The binder covers a surface of short strand segments and neighboring loops on its target, a PPPDE domain-containing protein from Gloeophyllaceae. This surface mixes exposed leucines, polar side chains and backbone groups open to hydrogen bonding.

Target sequence: MPAVYIAHYGHPLLKGAKHWAILVSSGPKDFIAYQITGSTHTYEVKPPEESRPETSNTYMGMVEVGRIEENQRQAFERIALANPVTRGSVSWNCQNWVIEVLSAAKAAGLGIAAYSLQELQGRLAEATK

Starting design, a 74-residue minibinder: DNAHIQYVDEENAKKLTKEKLKEIIKDLKEDFGQDVKVYLVSKEKKVLAINPDGSLAAVPEEEKEVVLELYEKQ

Backbone model:
Amino acid sequence: MPAVYIAHYGHPLLKGAKHWAILVSSGPKDFIAYQITGSTHTYEVKPPEESRPETSNTYMGMVEVGRIEENQRQAFERIALANPVTRGSVSWNCQNWVIEVLSAAKAAGLGIAAYSLQELQGRLAEATK
Amino acid sequence: DNAHIQYVDEENAKKLTKEKLKEIIKDLKEDFGQDVKVYLVSKEKKVLAINPDGSLAAVPEEEKEVVLELYEKQ
Repeated sequence: MPAVYIAHYGHPLLKGAKHWAILVSSGPKDFIAYQITGSTHTYEVKPPEESRPETSNTYMGMVEVGRIEENQRQAFERIALANPVTRGSVSWNCQNWVIEVLSAAKAAGLGIAAYSLQELQGRLAEATK
Repeated sequence: DNAHIQYVDEENAKKLTKEKLKEIIKDLKEDFGQDVKVYLVSKEKKVLAINPDGSLAAVPEEEKEVVLELYEKQ
């Protein structure tokens, strides 16, 4: 069963919200990443892309948030790509997008947990390498 | 936007060189998918912007007020 993770990216000497991506395992060390790009006024959902997070100098760790069936990969991808971005709000960013996608995936019956923002931030802080 | 705004305090800034800051900003831009704004915030609440080349720049007063408000929430 493919595992689903949230990874965070930043630098330990900097404060501020870290970048989050949803990673779905696609092989022993490979993932498909789901994330948004842009800023408050320009957010867009990125096309799904292959990811090896440990090759990034800003990768700070990840947490497992669920497992899906192999035949559910397209259902998860459809949910992620369909989740709208919010523009023009200083209180909404990539972390909120991730929370919304996880909630929608759980509501669709996928083996993915939903979290509050604070819960997932805490789990990622504990998993920081 | 907090995904695009990062901060360094004076203590952590002492652990970095201009060249390391430039490298960090480049790496963050690659993974965030956009330019990242980084600010140095002093104990006296002075705010400087860190340019992509690692150099420091003055910050307009209106921008400083927004940056400090967000910094205090982190």

The structures are computed rather than measured, so every effect on binding is a prediction. Each mutant makes one substitution in the working design, the best binder up to that point.

## Mutant 1: Q6F

Q6, in the binder's first strand, lies against target L14 and G16 and hydrogen-bonds to the backbone of A17. The Q6F mutant's predicted affinity is lower than that of the starting design. Phenylalanine touches target G10 and L14 but cannot form the hydrogen bond, which the added nonpolar contact apparently fails to replace.

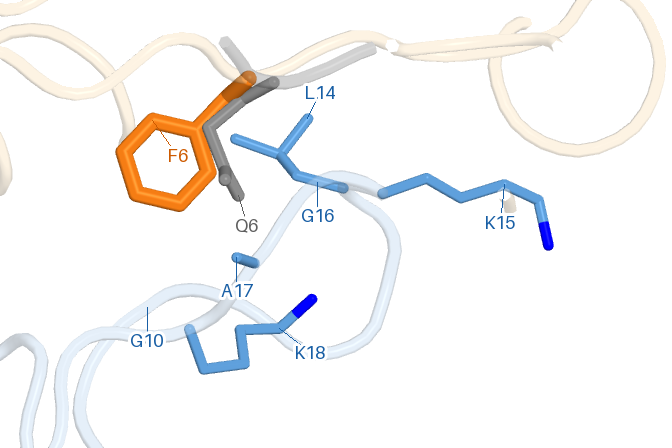
Q6F near target G10 and L14 through K18, with the old side chain gray, the new one orange and target residues blue. Here and below, any dashes link polar atoms that lie close in one sampled model; the text goes by what most predictions agree on, which may be fewer bonds.

## Mutant 2: V8D

V8, on the same strand, rests against target L14. V8D presumably makes the binder far inferior to the working design in modeled binding. Aspartate finds no lasting contact, probably because a charged group is a poor partner for leucine.

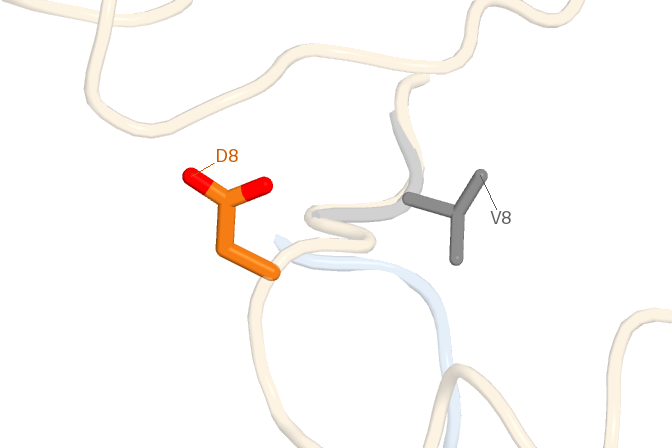
V8D, with the old binder superimposed on the new pose and no target residue close enough to draw.

## Mutant 3: Y7F

Binder Y7 pairs its backbone with that of target K15 and touches K15 and G16. Y7F is predicted to bind better and becomes the working design. Phenylalanine keeps the pairing and the K15 contact, while binder F32 gains a backbone hydrogen bond to target G38. The hydroxyl seems dispensable, though the local contacts do not explain the gain.

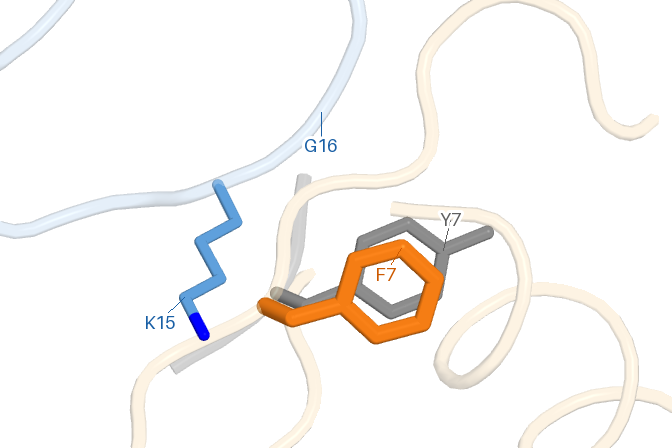
Y7F beside target K15 and G16.

## Mutant 4: Q34R

Q34, in the loop after the binder's second helix, lies against target G38 and S39. The Q34R mutant's computed affinity is far lower than the working design's. Arginine hydrogen-bonds to S39, but binder H4 and F32 lose contacts with target S39 and K18, respectively. A long, positive side chain may crowd this region.

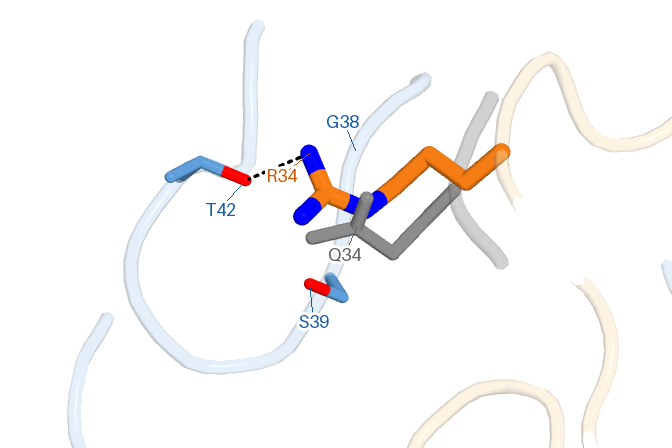
Q34R with target G38, S39 and T42.

## Mutant 5: D31F

D31, in the second helix, touches target H19 and hydrogen-bonds to T58. In predicted binding, D31F leaves the binder on par with the working design and is not retained. The ring lies against target Y9, H19 and T58, so added packing may offset the hydrogen bonds lost here and at binder D1 and H4.

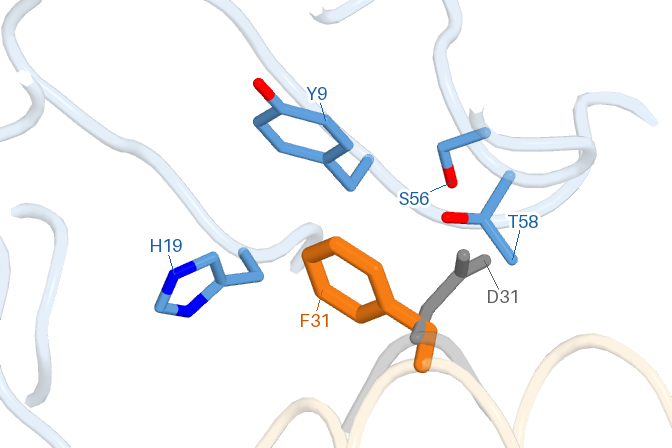
D31F among target Y9, H19, S56 and T58, with the old binder superimposed on the new pose.

## Mutant 6: D27A

One helical turn earlier, binder D27 hydrogen-bonds to target N57. The modeled binding of D27A is judged far worse. Alanine only grazes target N57 and T58, suggesting that this position needs a polar group able to reach N57.

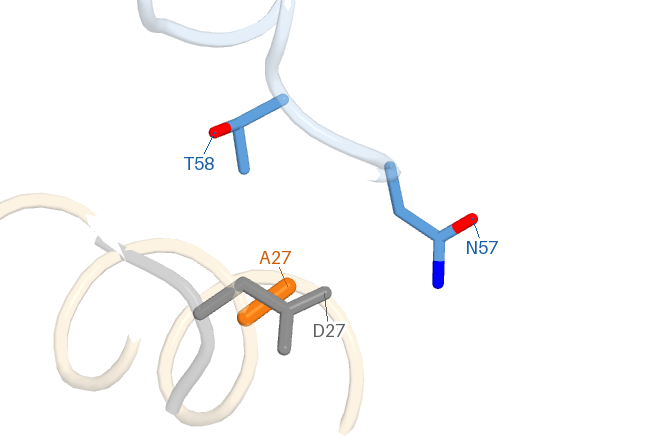
D27A beside target N57 and T58.

## Mutant 7: A3V

A3, in the binder's N-terminal loop, makes only glancing contact with target S39, T40 and Y43. The A3V mutant's predicted affinity is higher, and it joins Y7F in the working design. The valine backbone hydrogen-bonds to target S39. Binder D1 gives up its bonds to S39 and T40, while binder N2 gains bonds to the backbones of T40 and H41. Branched valine may favor an extended chain that seats N2 against this target loop.

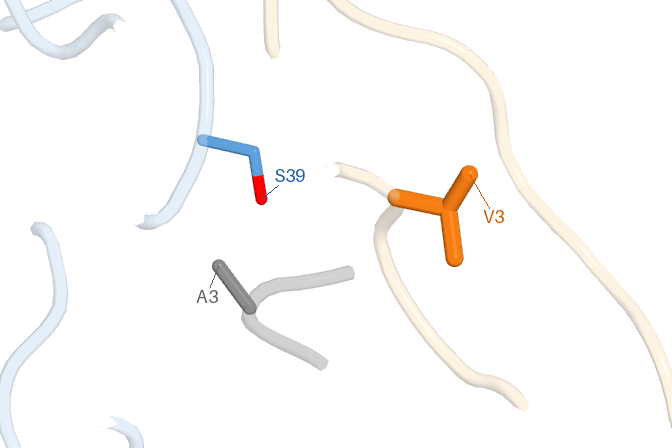
A3V near target S39, with the old binder superimposed on the new pose.

## Mutant 8: Y71M

Y71, in the binder's third helix, lies against target K15. Y71M is expected to make binding inferior to that of the working design. Methionine holds no stable contact, and binder N2, V3 and Q34 lose hydrogen bonds. A flat ring probably supports the lysine's hydrocarbon stem better than a flexible chain does.

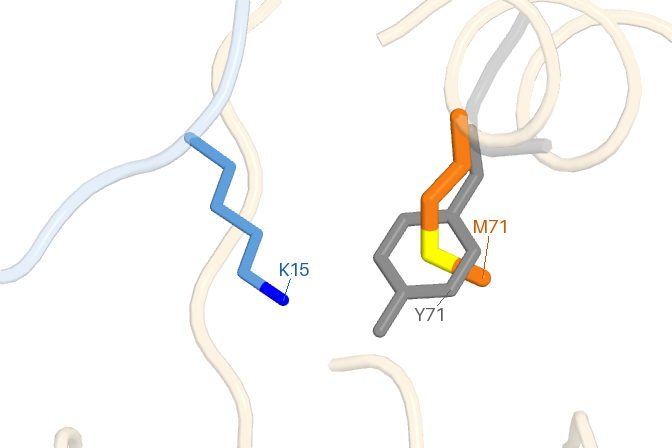
Y71M beside target K15.

## Mutant 9: G33T

G33, just beyond the binder's second helix, skims target T37 and G38. G33T is predicted to bind far worse. Threonine forms hydrogen bonds to T37, but binder N2 loses its hold on target S39, T40 and H41. The turn may need glycine's small size or backbone freedom.

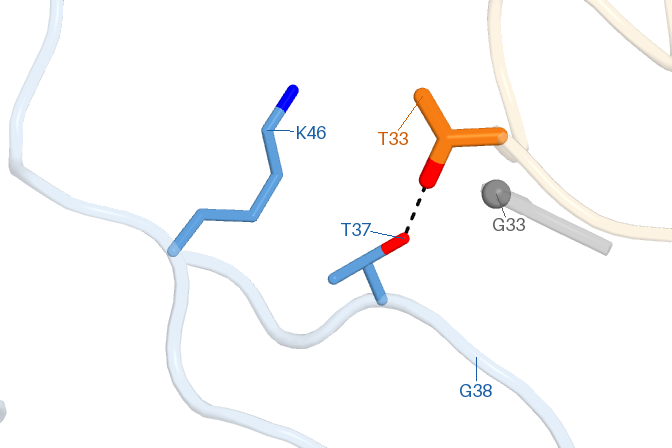
G33T with target T37, G38 and K46.

## Mutant 10: H4D

H4, in the first strand, hydrogen-bonds to the backbone of target G38 and touches S39 and Y43. Computed affinity falls sharply with H4D. Aspartate makes no persistent contact, and the binder's N2 contacts again recede. It is likely too short to replace the ring and, unlike histidine, cannot donate a side-chain hydrogen bond.

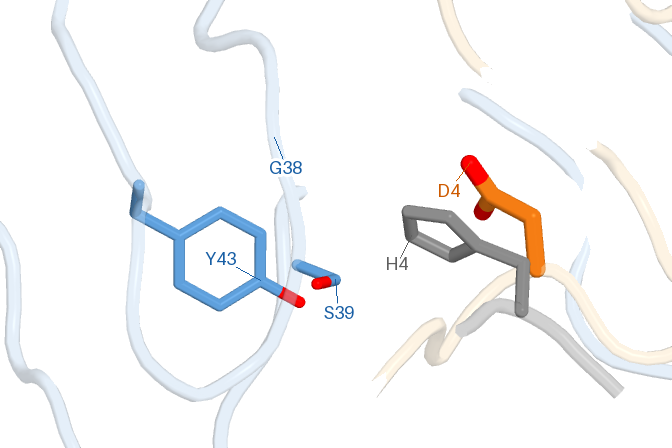
H4D near target G38, S39 and Y43.

## Mutant 11: L28Y

L28, in the second helix, sits against target G10 and T58. L28Y leaves expected binding level with the working design and is set aside. Tyrosine touches target L14 instead, while binder H4 trades its backbone partner, target G38, for A17. The rearranged contacts seem to balance out.

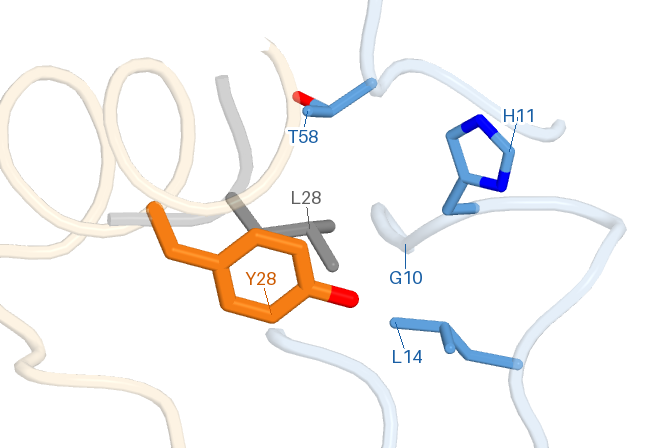
L28Y among target G10, H11, L14 and T58.

## Mutant 12: N12D

N12, in the binder's first helix, touches target L13 and hydrogen-bonds to its backbone. The modeled binding of N12D is judged equivalent, so the working design stands. Aspartate keeps the contact but loses the bond. A new salt bridge between binder D9 and target K15 may compensate.

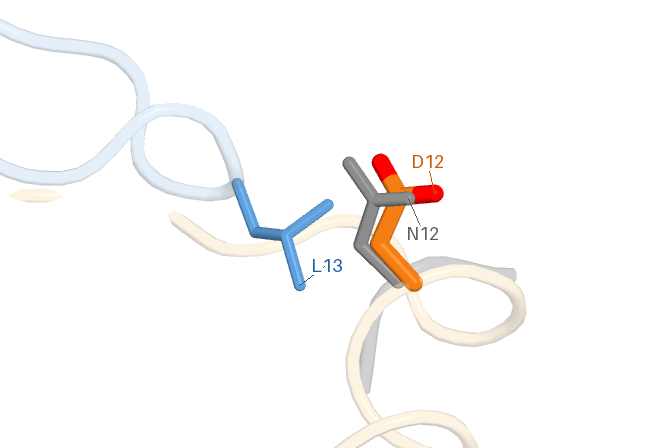
N12D beside target L13.

## Mutant 13: I24L

I24, in the second helix, rests on target H11. The I24L mutant's predicted affinity is far lower. Leucine touches both H11 and L14, so local contacts do not explain the drop. Binder N2 loses contacts, hinting that the altered branching shifts how the binder sits.

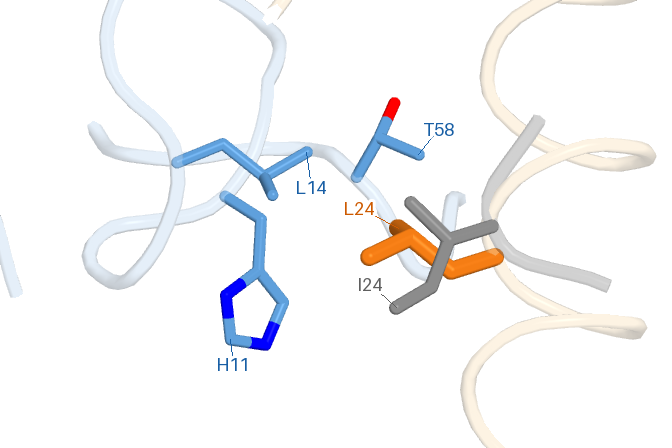
I24L with target H11, L14 and T58.

## Mutant 14: Q34K

In the current working design, Q34 touches target G38 and S39 and also hydrogen-bonds to T42. Q34K is expected to make the binder far inferior at binding the target. Lysine settles on no partner, and binder N2 loses hydrogen bonds. Together with Q34R, this suggests that long, positive side chains suit the site poorly.

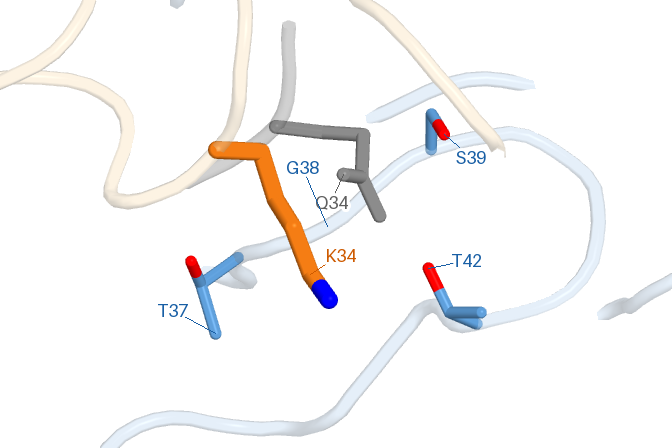
Q34K near target T37, G38, S39 and T42.

## Mutant 15: K15M

The binder's own K15, in its first helix, lies against target L13. The computed binding of K15M is judged far worse. Methionine still touches L13, and although binder N2 loses contacts, nothing at the substituted position accounts for so large a decline.

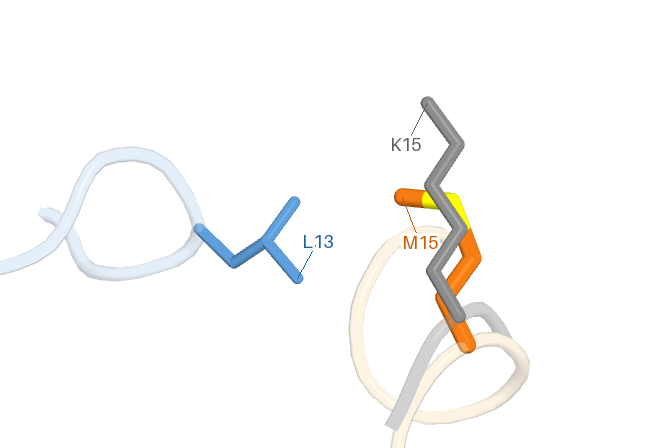
Binder K15M beside target L13.

## Mutant 16: F32L

F32 ends the second helix, touching target K18 and H19 while its backbone hydrogen-bonds to T37 and G38. Predicted affinity is far lower with F32L. Leucine keeps only the H19 contact, and the binder shifts on the target. The larger ring probably holds the backbone in position for those bonds.

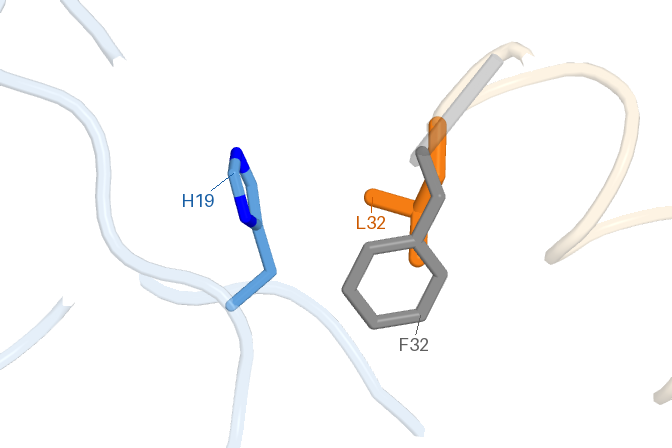
F32L near target H19, with the old binder superimposed on the new pose.

## Mutant 17: Q6N

Binder Q6 still touches target L14 and G16 and bonds to the A17 backbone. Q6N makes modeled binding far inferior to that of the working design. Asparagine, one methylene shorter, retains only L14. Both substitutions here lose G16 and A17, so the site appears to need glutamine's reach as well as its amide.

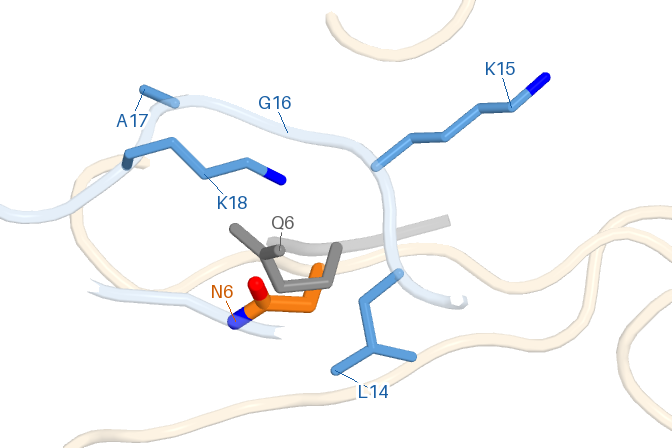
Q6N alongside target L14 through K18.

## Mutant 18: D27P

Binder D27 still supplies its hydrogen bond to target N57. D27P is predicted to bind far worse. Proline touches N57 without bonding to it, and the binder moves on the target. Like alanine, it removes the polar interaction, and it may also distort the helix.

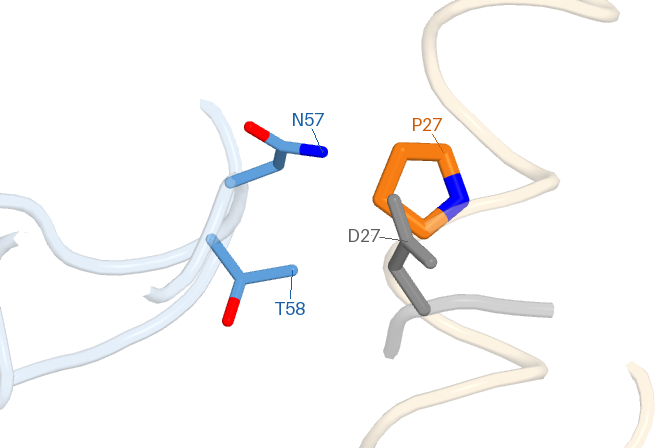
D27P beside target N57 and T58.

## What the target favors

The best design carries A3V and Y7F. It is predicted to bind far better than the starting design, with a confidently modeled interface.

Final sequence: DNVHIQFVDEENAKKLTKEKLKEIIKDLKEDFGQDVKVYLVSKEKKVLAINPDGSLAAVPEEEKEVVLELYEKQ

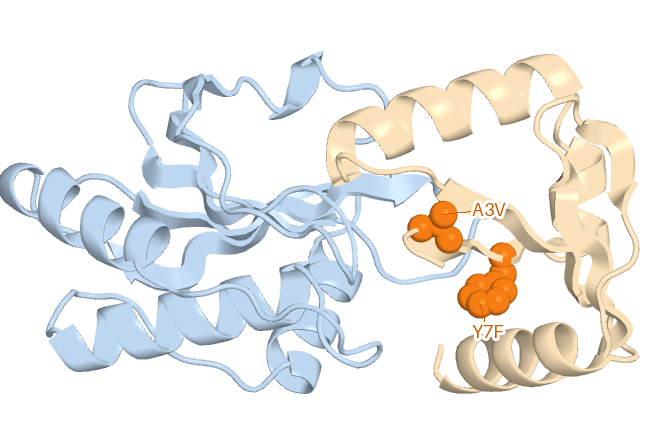
The final complex, with the target pale blue, the binder pale orange and the side chains that differ from the start shown as orange spheres.

The predictions favor a first strand that follows the target's loops closely. Binder position 4 suits histidine, which bonds to target G38, and position 6 suits glutamine, which reaches the A17 backbone. Position 8 favors a nonpolar side chain against target L14. Phenylalanine at 7 and tyrosine at 71 place rings against target K15. Valine at 3 accompanies N2's hydrogen bonds to the target loop from T40 to T42, bonds that many of the weaker mutants lose.

Along the second helix and the loop after it, the models favor isoleucine at 24, a hydrogen-bonding aspartate at 27, phenylalanine at 32, glycine at 33 and neutral glutamine at 34. Lysine is preferred to methionine at binder position 15, for unclear reasons. Positions 28 and 31 tolerate aromatic rings, and 12 tolerates aspartate, all without predicted gain.

The predictions argue against negative charge at 4 or 8, positive charge at 34, and losing the polar group at 6 or 27. They also caution against assuming that a conservative substitution is harmless, or that a new local contact improves the interface as a whole.